Minibinder design against a secreted protein from Kribbella

Target sequence (possibly one domain of the Kribbella protein): MRSSRIAAALLAGGLVLTATTAPMTATAVPPKKCAVPVATWKFDHDQTGGWWAVTVDMTCNWKYTKEYILSVYNRRTHKSYYFDADPTTDSSYHRVITIPSTPPSARESACVDASATIYGPDTDPLDSQRLRDCFPLSSPA

Starting minibinder sequence: MGRLVYVELYKKEYEGRPPRYYLFVEDEDGNSYFVRITEKEFEELRSAPSKKALKRLARRIFERRLRR

Modelled complex:
């Protein structure tokens, strides 16, 4: 179990995504340095139960600091299964996250929300790419 | 961005570096957003007296990011 300390959520309920906030100064054409994040999920099981292995990959062609953010959470409850925010000079980011499957009667889903951002010398983003995708947690038939 | 229906705060600790703070919001249309925020903004949000105040402040902070 990963104790992502410290979601300081105070009393919230939630929903859904659309793309892209353009940067405030995006009248210049920024170079495209990051790929859209890729997430896949694969069901696996043994004699004691089943789980989903969620694989996330992000890449940025940028030699200075990038910020990779990954959040995996229950769509209905916002229970966090995983949270990471990685400011790094690495050009790639890779994680595999395991989530227990649920019975079909539970009707739960998980969402993968991943973003990769490069920044200029001030805090303005030069390029930002994002994926949000959700999948049912129920065991496949 | 439509009316916010969910707001969550994150603090990420790093070995040997200052912490970073993030704001997650979702709106009624199903859009969600992560944005990095300052420590001051994090404390303001954490101190919000109600869900309504929290959502109002979170929207304002996010909109400031758009203006930059």
């Amino acid at each position: 179990m990963r104790s992502s300390r410290i979601a300081a959520a105070l009393l919230a309920g939630g929903l859904v995504l659309t793309a892209t906030t353009a940067p405030m100064t995006a009248t210049a054409v920024p170079p495209k340095k990051c790929a859209v994040p890729v997430a896949t999920w694969k069901f696996d099981h043994d004699q004691t139960g089943g789980w989903w292995a969620v694989t996330v990959d992000m890449t940025c062609n940028w030699k200075y600091t990038k910020e990779y953010i990954l959040s995996v959470y229950n769509r209905r409850t916002h229970k966090s299964y995983y949270f990471d925010a990685d400011p790094t000079t690495d050009s790639s980011y890779h994680r595999v996250i395991t989530i227990p499957s649920t019975p079909p009667s539970a009707r739960e889903s998980a969402c993968v929300d991943a973003s990769a951002t490069i920044y200029g010398p001030d805090t303005d983003p030069l390029d930002s790419q994002r994926l949000r995708d959700c999948f049912p947690l129920s065991s496949p038939a | 961005m439509g009316r916010l229906v969910y707001v969550e705060l994150y603090k990420k600790e790093y070995e040997g570096r200052p912490p970073r703070y993030y704001l997650f919001v979702e709106d009624e249309d199903g859009n969600s957003y992560f944005v990095r925020i300052t420590e001051k903004e994090f404390e303001e949000l954490r101190s919000a007296p109600s869900k309504k105040a929290l959502k109002r402040l979170a929207r304002r902070i996010f909109e400031r990011r758009l203006r930059r």

All structures and outcomes here are computational predictions, and none has been tested by experiment.

1. V5L+Y33P, in the binder's first and third strands, reduces predicted binding. Neither this candidate nor the starting design, which remains the running best, is placed reliably on the target, so contacts cannot explain the result. Proline lacks a backbone NH and may disturb pairing of the third strand.

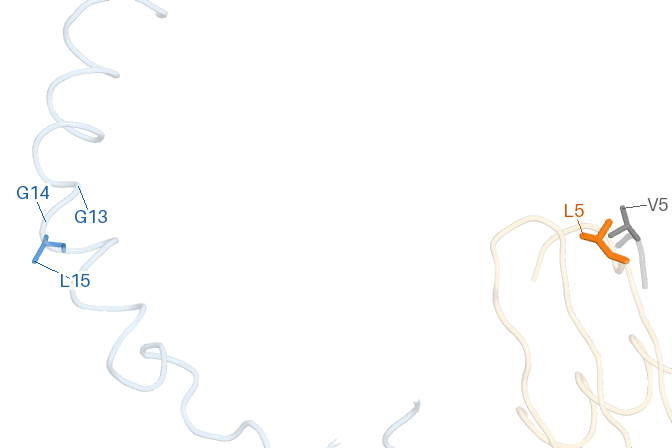
V5L is shown with target G13, G14 and L15, with the old side chain gray, the new one orange and target residues blue. Here and below, any dashes link polar atoms that lie close in one sampled model; the description keeps to bonds found in a majority of the models.

2. Predicted binding is reduced with R17E+R46E. The changes turn positive charges negative in a binder loop and the first helix. With no dependable binding position before or after, the loss cannot be traced to a particular charge pair.

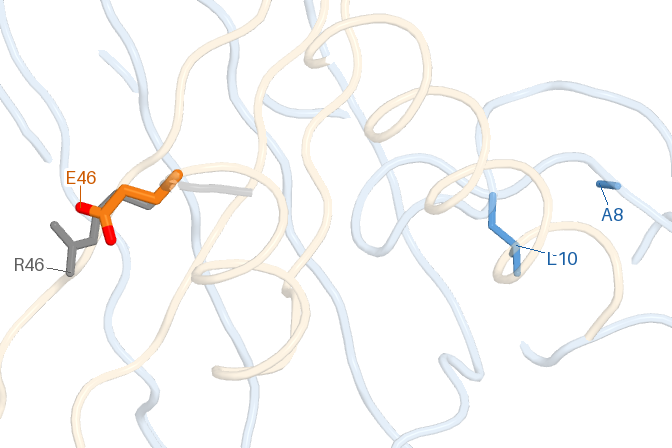
R46E is shown with target A8 and L10.

3. Y6W+L9F+R17K leaves predicted binding reduced. Two side chains in the binder's first strand grow, while the loop keeps its positive charge. The binder's placement stays uncertain and offers no explanation.

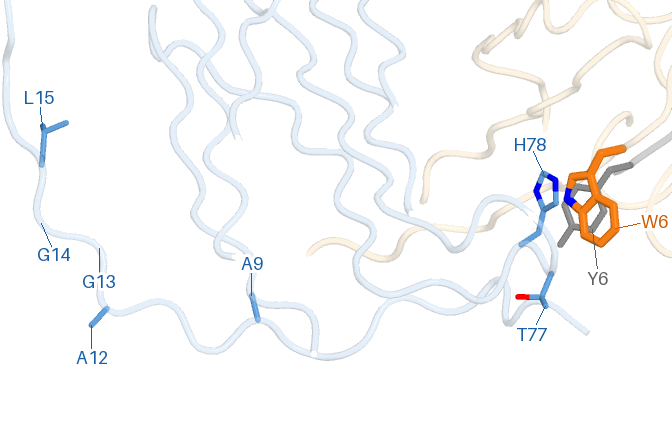
Y6W is shown with target residues including L15, T77 and H78.

4. With Y14G+D29T+R46M, predicted binding is reduced. One binder loop loses an aromatic ring, another loses an acid, and the first helix loses a positive charge. There are no trustworthy contacts to compare.

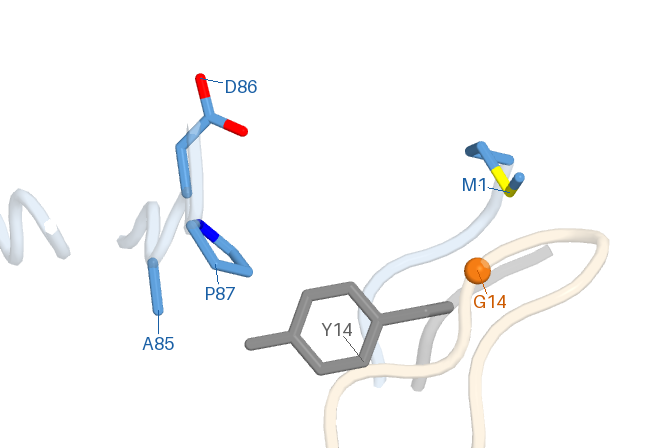
Y14G is shown with target M1, A85, D86 and P87.

5. The candidate F34R+F42R has reduced predicted binding. Charged side chains replace hydrophobic rings in the binder's third strand and first helix. This could cost packing within the binder or against the target, but the complex is too uncertain to tell.

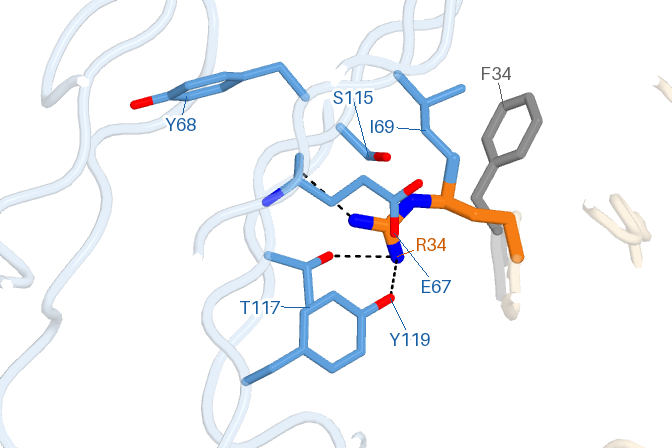
F34R is shown with target residues including E67, I69 and Y119, with the old binder overlaid on the new pose.

6. R20Y+L66A reduces predicted binding. The binder's second strand trades a positive charge for an aromatic ring, and a side chain in its second helix shrinks. No clear binding position emerges to suggest a cause.

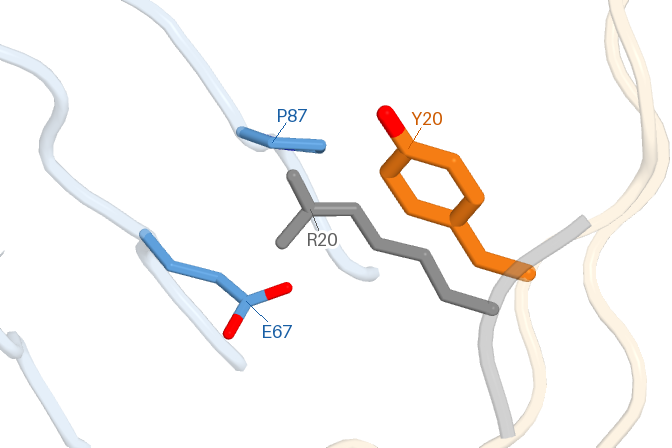
R20Y is shown with target E67 and P87.

7. For F24L+N31D, predicted binding is reduced. The binder loses a ring from its second strand and gains an acid on its third. How it sits on the target is still unresolved, as is the reason for the loss.

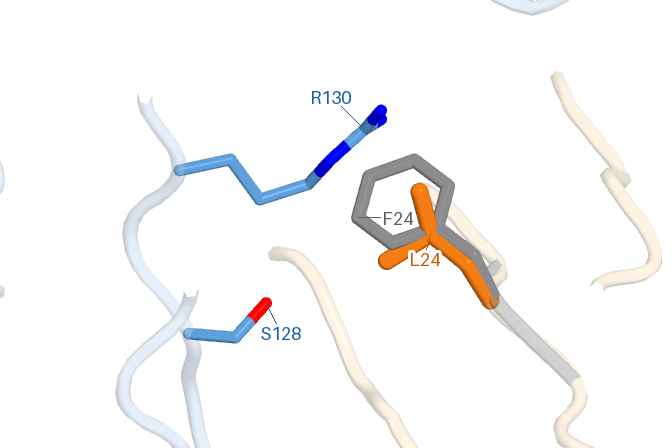
F24L is shown with target S128 and R130, with the old binder overlaid on the new pose.

8. Y10A+K12S+R20H gives reduced predicted binding. Two large side chains on the binder's first strand become small, and a mostly neutral histidine replaces arginine on the second. Less surface may be available for packing, though no reliable contacts confirm this.

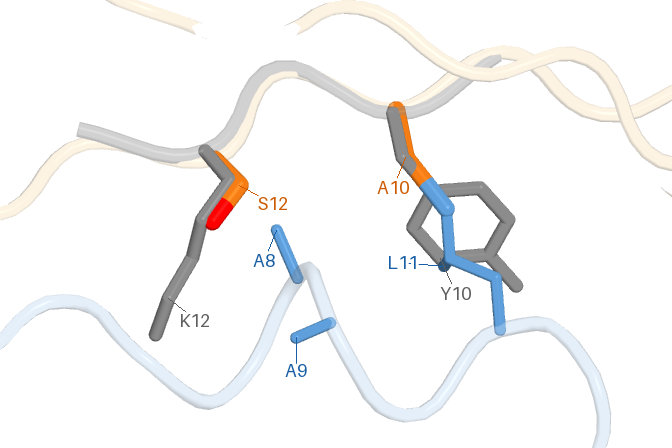
Y10A+K12S is shown with target A8, A9 and L11, with the old binder overlaid on the new pose.

9. Predicted binding is reduced by Y6K+L66N. Both changes make the binder more polar, in its first strand and second helix. The complex is again too poorly defined to interpret, and the starting design remains the running best.

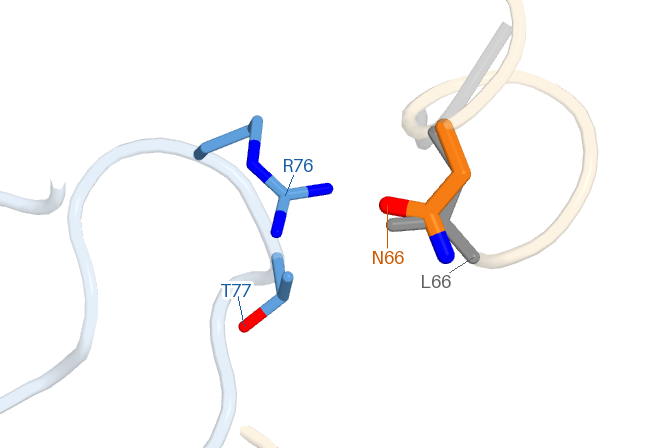
L66N is shown with target R76 and T77, with the old binder overlaid on the new pose.

10. Y10F+Y33W improves predicted binding, and this candidate becomes the running best. The binder now takes a well-defined position where it had none. Its F10, on the first strand, rests against target F83, while its W33, on the third, only grazes target R130. Removing the tyrosine hydroxyl may suit the nonpolar face of F83, but the changes arrive together, so neither can take the credit alone.

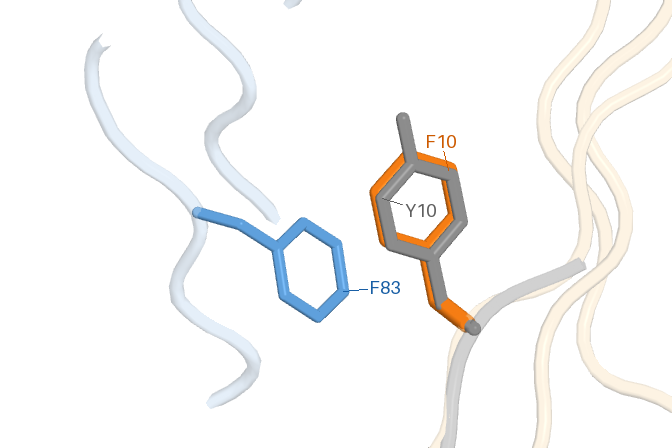
Y10F is shown with target F83, with the old binder overlaid on the new pose.

11. With F10V+R36F+L54F, predicted binding is greatly reduced. In the running best, binder F10 lies against target F83, binder R36 brushes target E67 and Y119, and L54, in the binder's second helix, has no consistent target contact. The candidate loses its defined placement. Valine may be too short to reach F83, although either new phenylalanine could also be responsible.

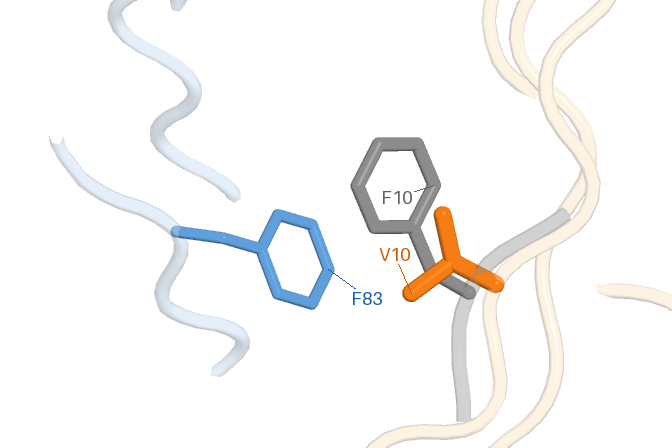
F10V is shown with target F83, with the candidate overlaid on the earlier design's pose.

12. K12M+E26V+N31D greatly improves predicted binding, and all three changes are carried forward. On the binder's first strand, K12 forms a salt bridge with target D84, whereas M12 packs against both F83 and D84. On its second strand, the hydrogen bond from E26 to target H78 gives way to packing by V26 against the same histidine. Binder position 31 makes no lasting contact in either form.

The binder also shifts: its F10 gains contact with target S80, while its G30 backbone and S32 lose their hydrogen bonds to target R132. A plausible reading is that nonpolar packing against the target's F83 and H78 rings is worth more than the lost polar bonds, which compete with water. The share of each change is unknown.

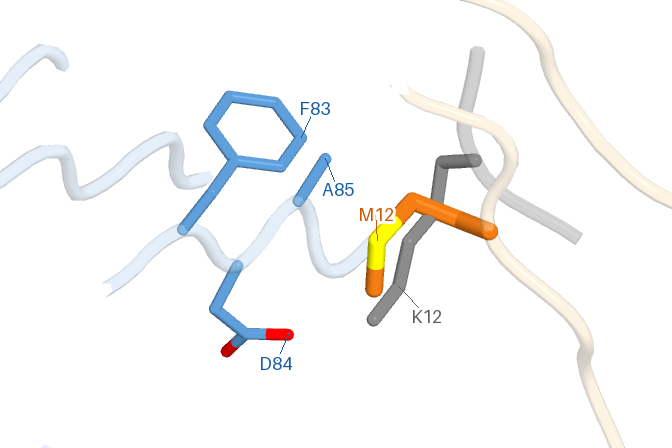
K12M is shown with target F83, D84 and A85.

13. Predicted binding is sharply reduced with F10L+Y14L. In the running best, binder F10 sits against target S80 and F83, and binder Y14 reaches from a loop to cover target A85 and P87 and hydrogen-bond to the A85 backbone. Leucine offers neither a flat ring nor a hydroxyl. Either loss could explain why the candidate has no dependable binding position.

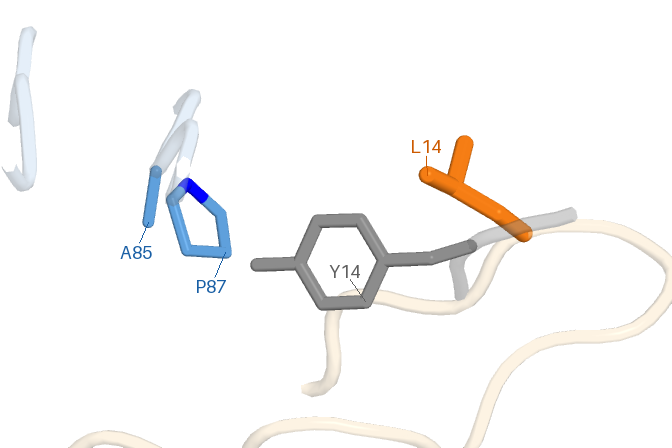
Y14L is shown with target A85 and P87, with the candidate overlaid on the earlier design's pose.

14. F10K+R20K+Y22F brings a large reduction in predicted binding. Beforehand, the binder's second strand holds target E67 through a salt bridge from R20 and a hydrogen bond from Y22. R20 also leans on target P87, and Y22 on target E67, I69, F83 and A85. The candidate, which cannot be placed reliably, removes the tyrosine hydroxyl, swaps arginine's broad charged group for an amine, and puts a charge where binder F10 met target S80 and F83. Any of these might be costly.

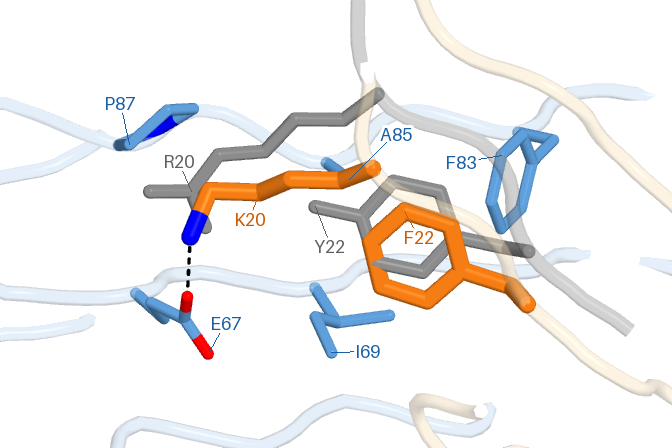
R20K+Y22F is shown with target E67, I69, F83, A85 and P87.

15. For E8A+F10L, predicted binding is greatly reduced. Binder E8, on the first strand, only skims target H78, K79 and S80, whereas binder F10 packs against target S80 and F83. The missing ring therefore seems the likelier reason that the placement becomes uncertain, but an effect of removing the acid cannot be excluded.

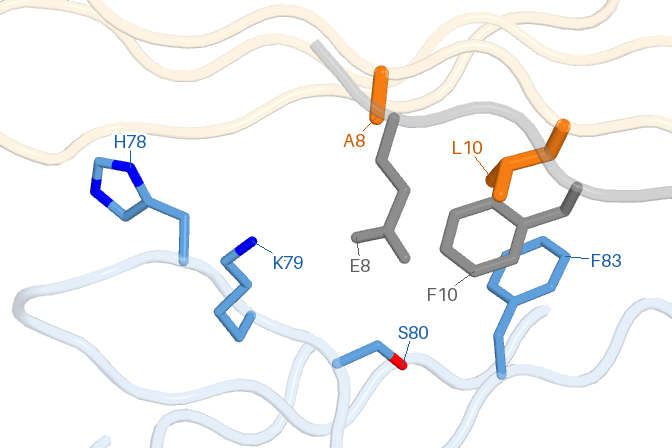
E8A+F10L is shown with target H78, K79, S80 and F83.

16. The candidate F10L+R17Y has much reduced predicted binding. Along with the binder's F10 ring, it gives up the loop arginine that hydrogen-bonds to the backbone of target P87, and no well-defined complex remains. Every candidate that replaces F10 fares far worse, which suggests that the ring matters, although each carries other changes too.

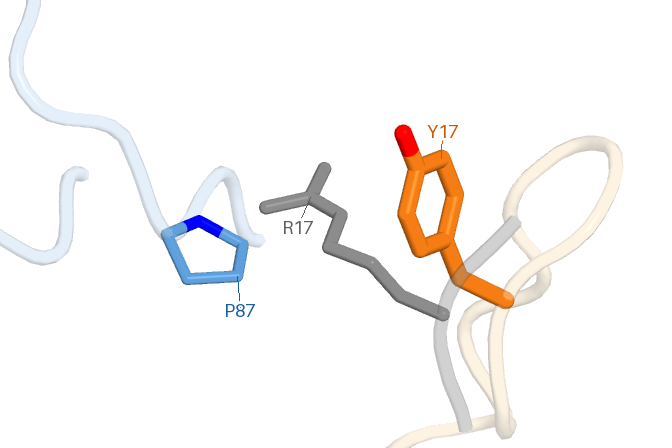
R17Y is shown with target P87, with the candidate overlaid on the earlier design's pose.

17. Y14L+Y22I strongly reduces predicted binding. Both binder tyrosines combine ring packing with a hydrogen bond, Y14 to the target A85 backbone and Y22 to target E67. The aliphatic replacements are hydrophobic but supply neither rings nor side-chain hydrogen bonds, which may be why the binder no longer settles in a clear position.

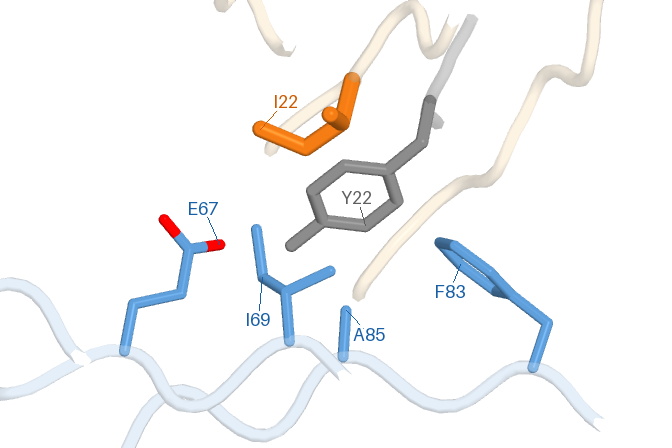
Y22I is shown with target E67, I69, F83 and A85.

18. With Y14W+V26S, predicted binding is reduced by a wide margin. Tryptophan keeps binder position 14 aromatic, but it is bulkier and may not reproduce tyrosine's fit at target A85 and P87. Serine offers less nonpolar surface to target H78 than binder V26 does. The candidate's placement is too uncertain to separate these possibilities.

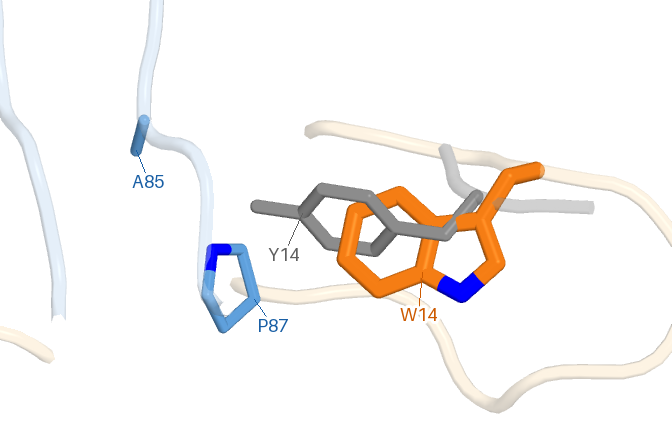
Y14W is shown with target A85 and P87, with the candidate overlaid on the earlier design's pose.

19. Predicted binding is improved by S32T+F34V, both on the binder's third strand, and this candidate becomes the running best. Binder T32 keeps serine's hydrogen bonds to target D113 and R130, including the backbone bond to R130, but packs against target Y73 where serine hydrogen-bonded to it. Binder F34 contacts target S71 and F83, whereas V34 contacts target I69 and F83.

Threonine's extra methyl group may suit the target's Y73 ring, and valine exchanges a polar neighbor for a hydrophobic one. Both new residues are also beta-branched, which generally favors strands. Their separate effects are untested.

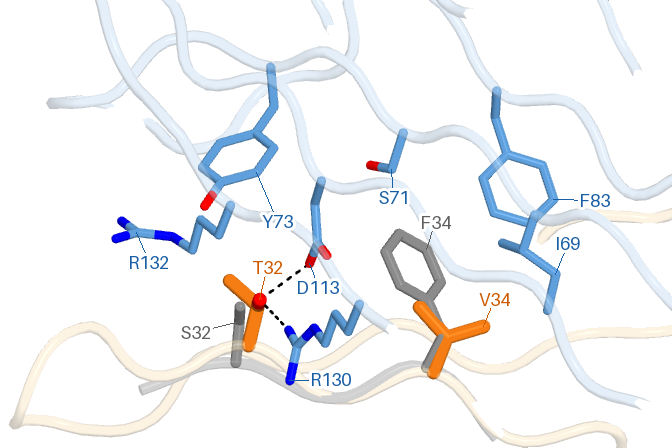
S32T+F34V is shown with target I69, S71, Y73, F83, D113, R130 and R132.

The best design overall is candidate 19, which carries Y10F+K12M+E26V+N31D+S32T+Y33W+F34V. Its predicted binding is greatly improved over the start, and its interface is modelled with confidence.

Final minibinder sequence: MGRLVYVELFKMEYEGRPPRYYLFVVDEDGDTWVVRITEKEFEELRSAPSKKALKRLARRIFERRLRR

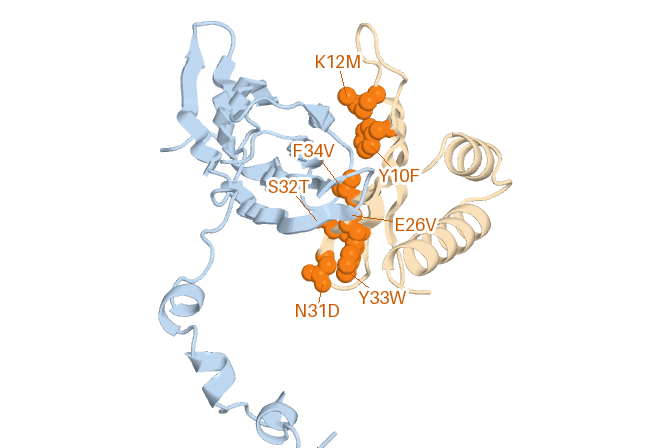
The whole final complex is shown with the target pale blue, the binder pale orange and side chains that differ from the start as orange spheres.

The predictions favor a binder whose strands lay nonpolar side chains around target F83. Binder F10, M12, Y22 and V34 all meet this ring, and the last two also cover target I69. The favored combination is phenylalanine at binder position 10, a flexible nonpolar chain at 12 and a small branched one at 34. The packing extends to target H78 through binder Y6 and V26, and to target Y73 through binder F24 and T32.

Around this patch, the predictions favor side chains that both pack and make polar bonds. On the binder, these are tyrosine at 14 for target A85 and P87, arginine at 20 and tyrosine at 22 for target E67, and threonine at 32 for target Y73, D113 and R130. Binder R17 adds a hydrogen bond to the target P87 backbone.

The predictions disfavor candidates that make binder position 10 aliphatic or charged, replace the tyrosines at 14 and 22 or the arginines at 17 and 20, or put serine at 26. Because every candidate combines changes, these preferences are better supported as a set than one position at a time.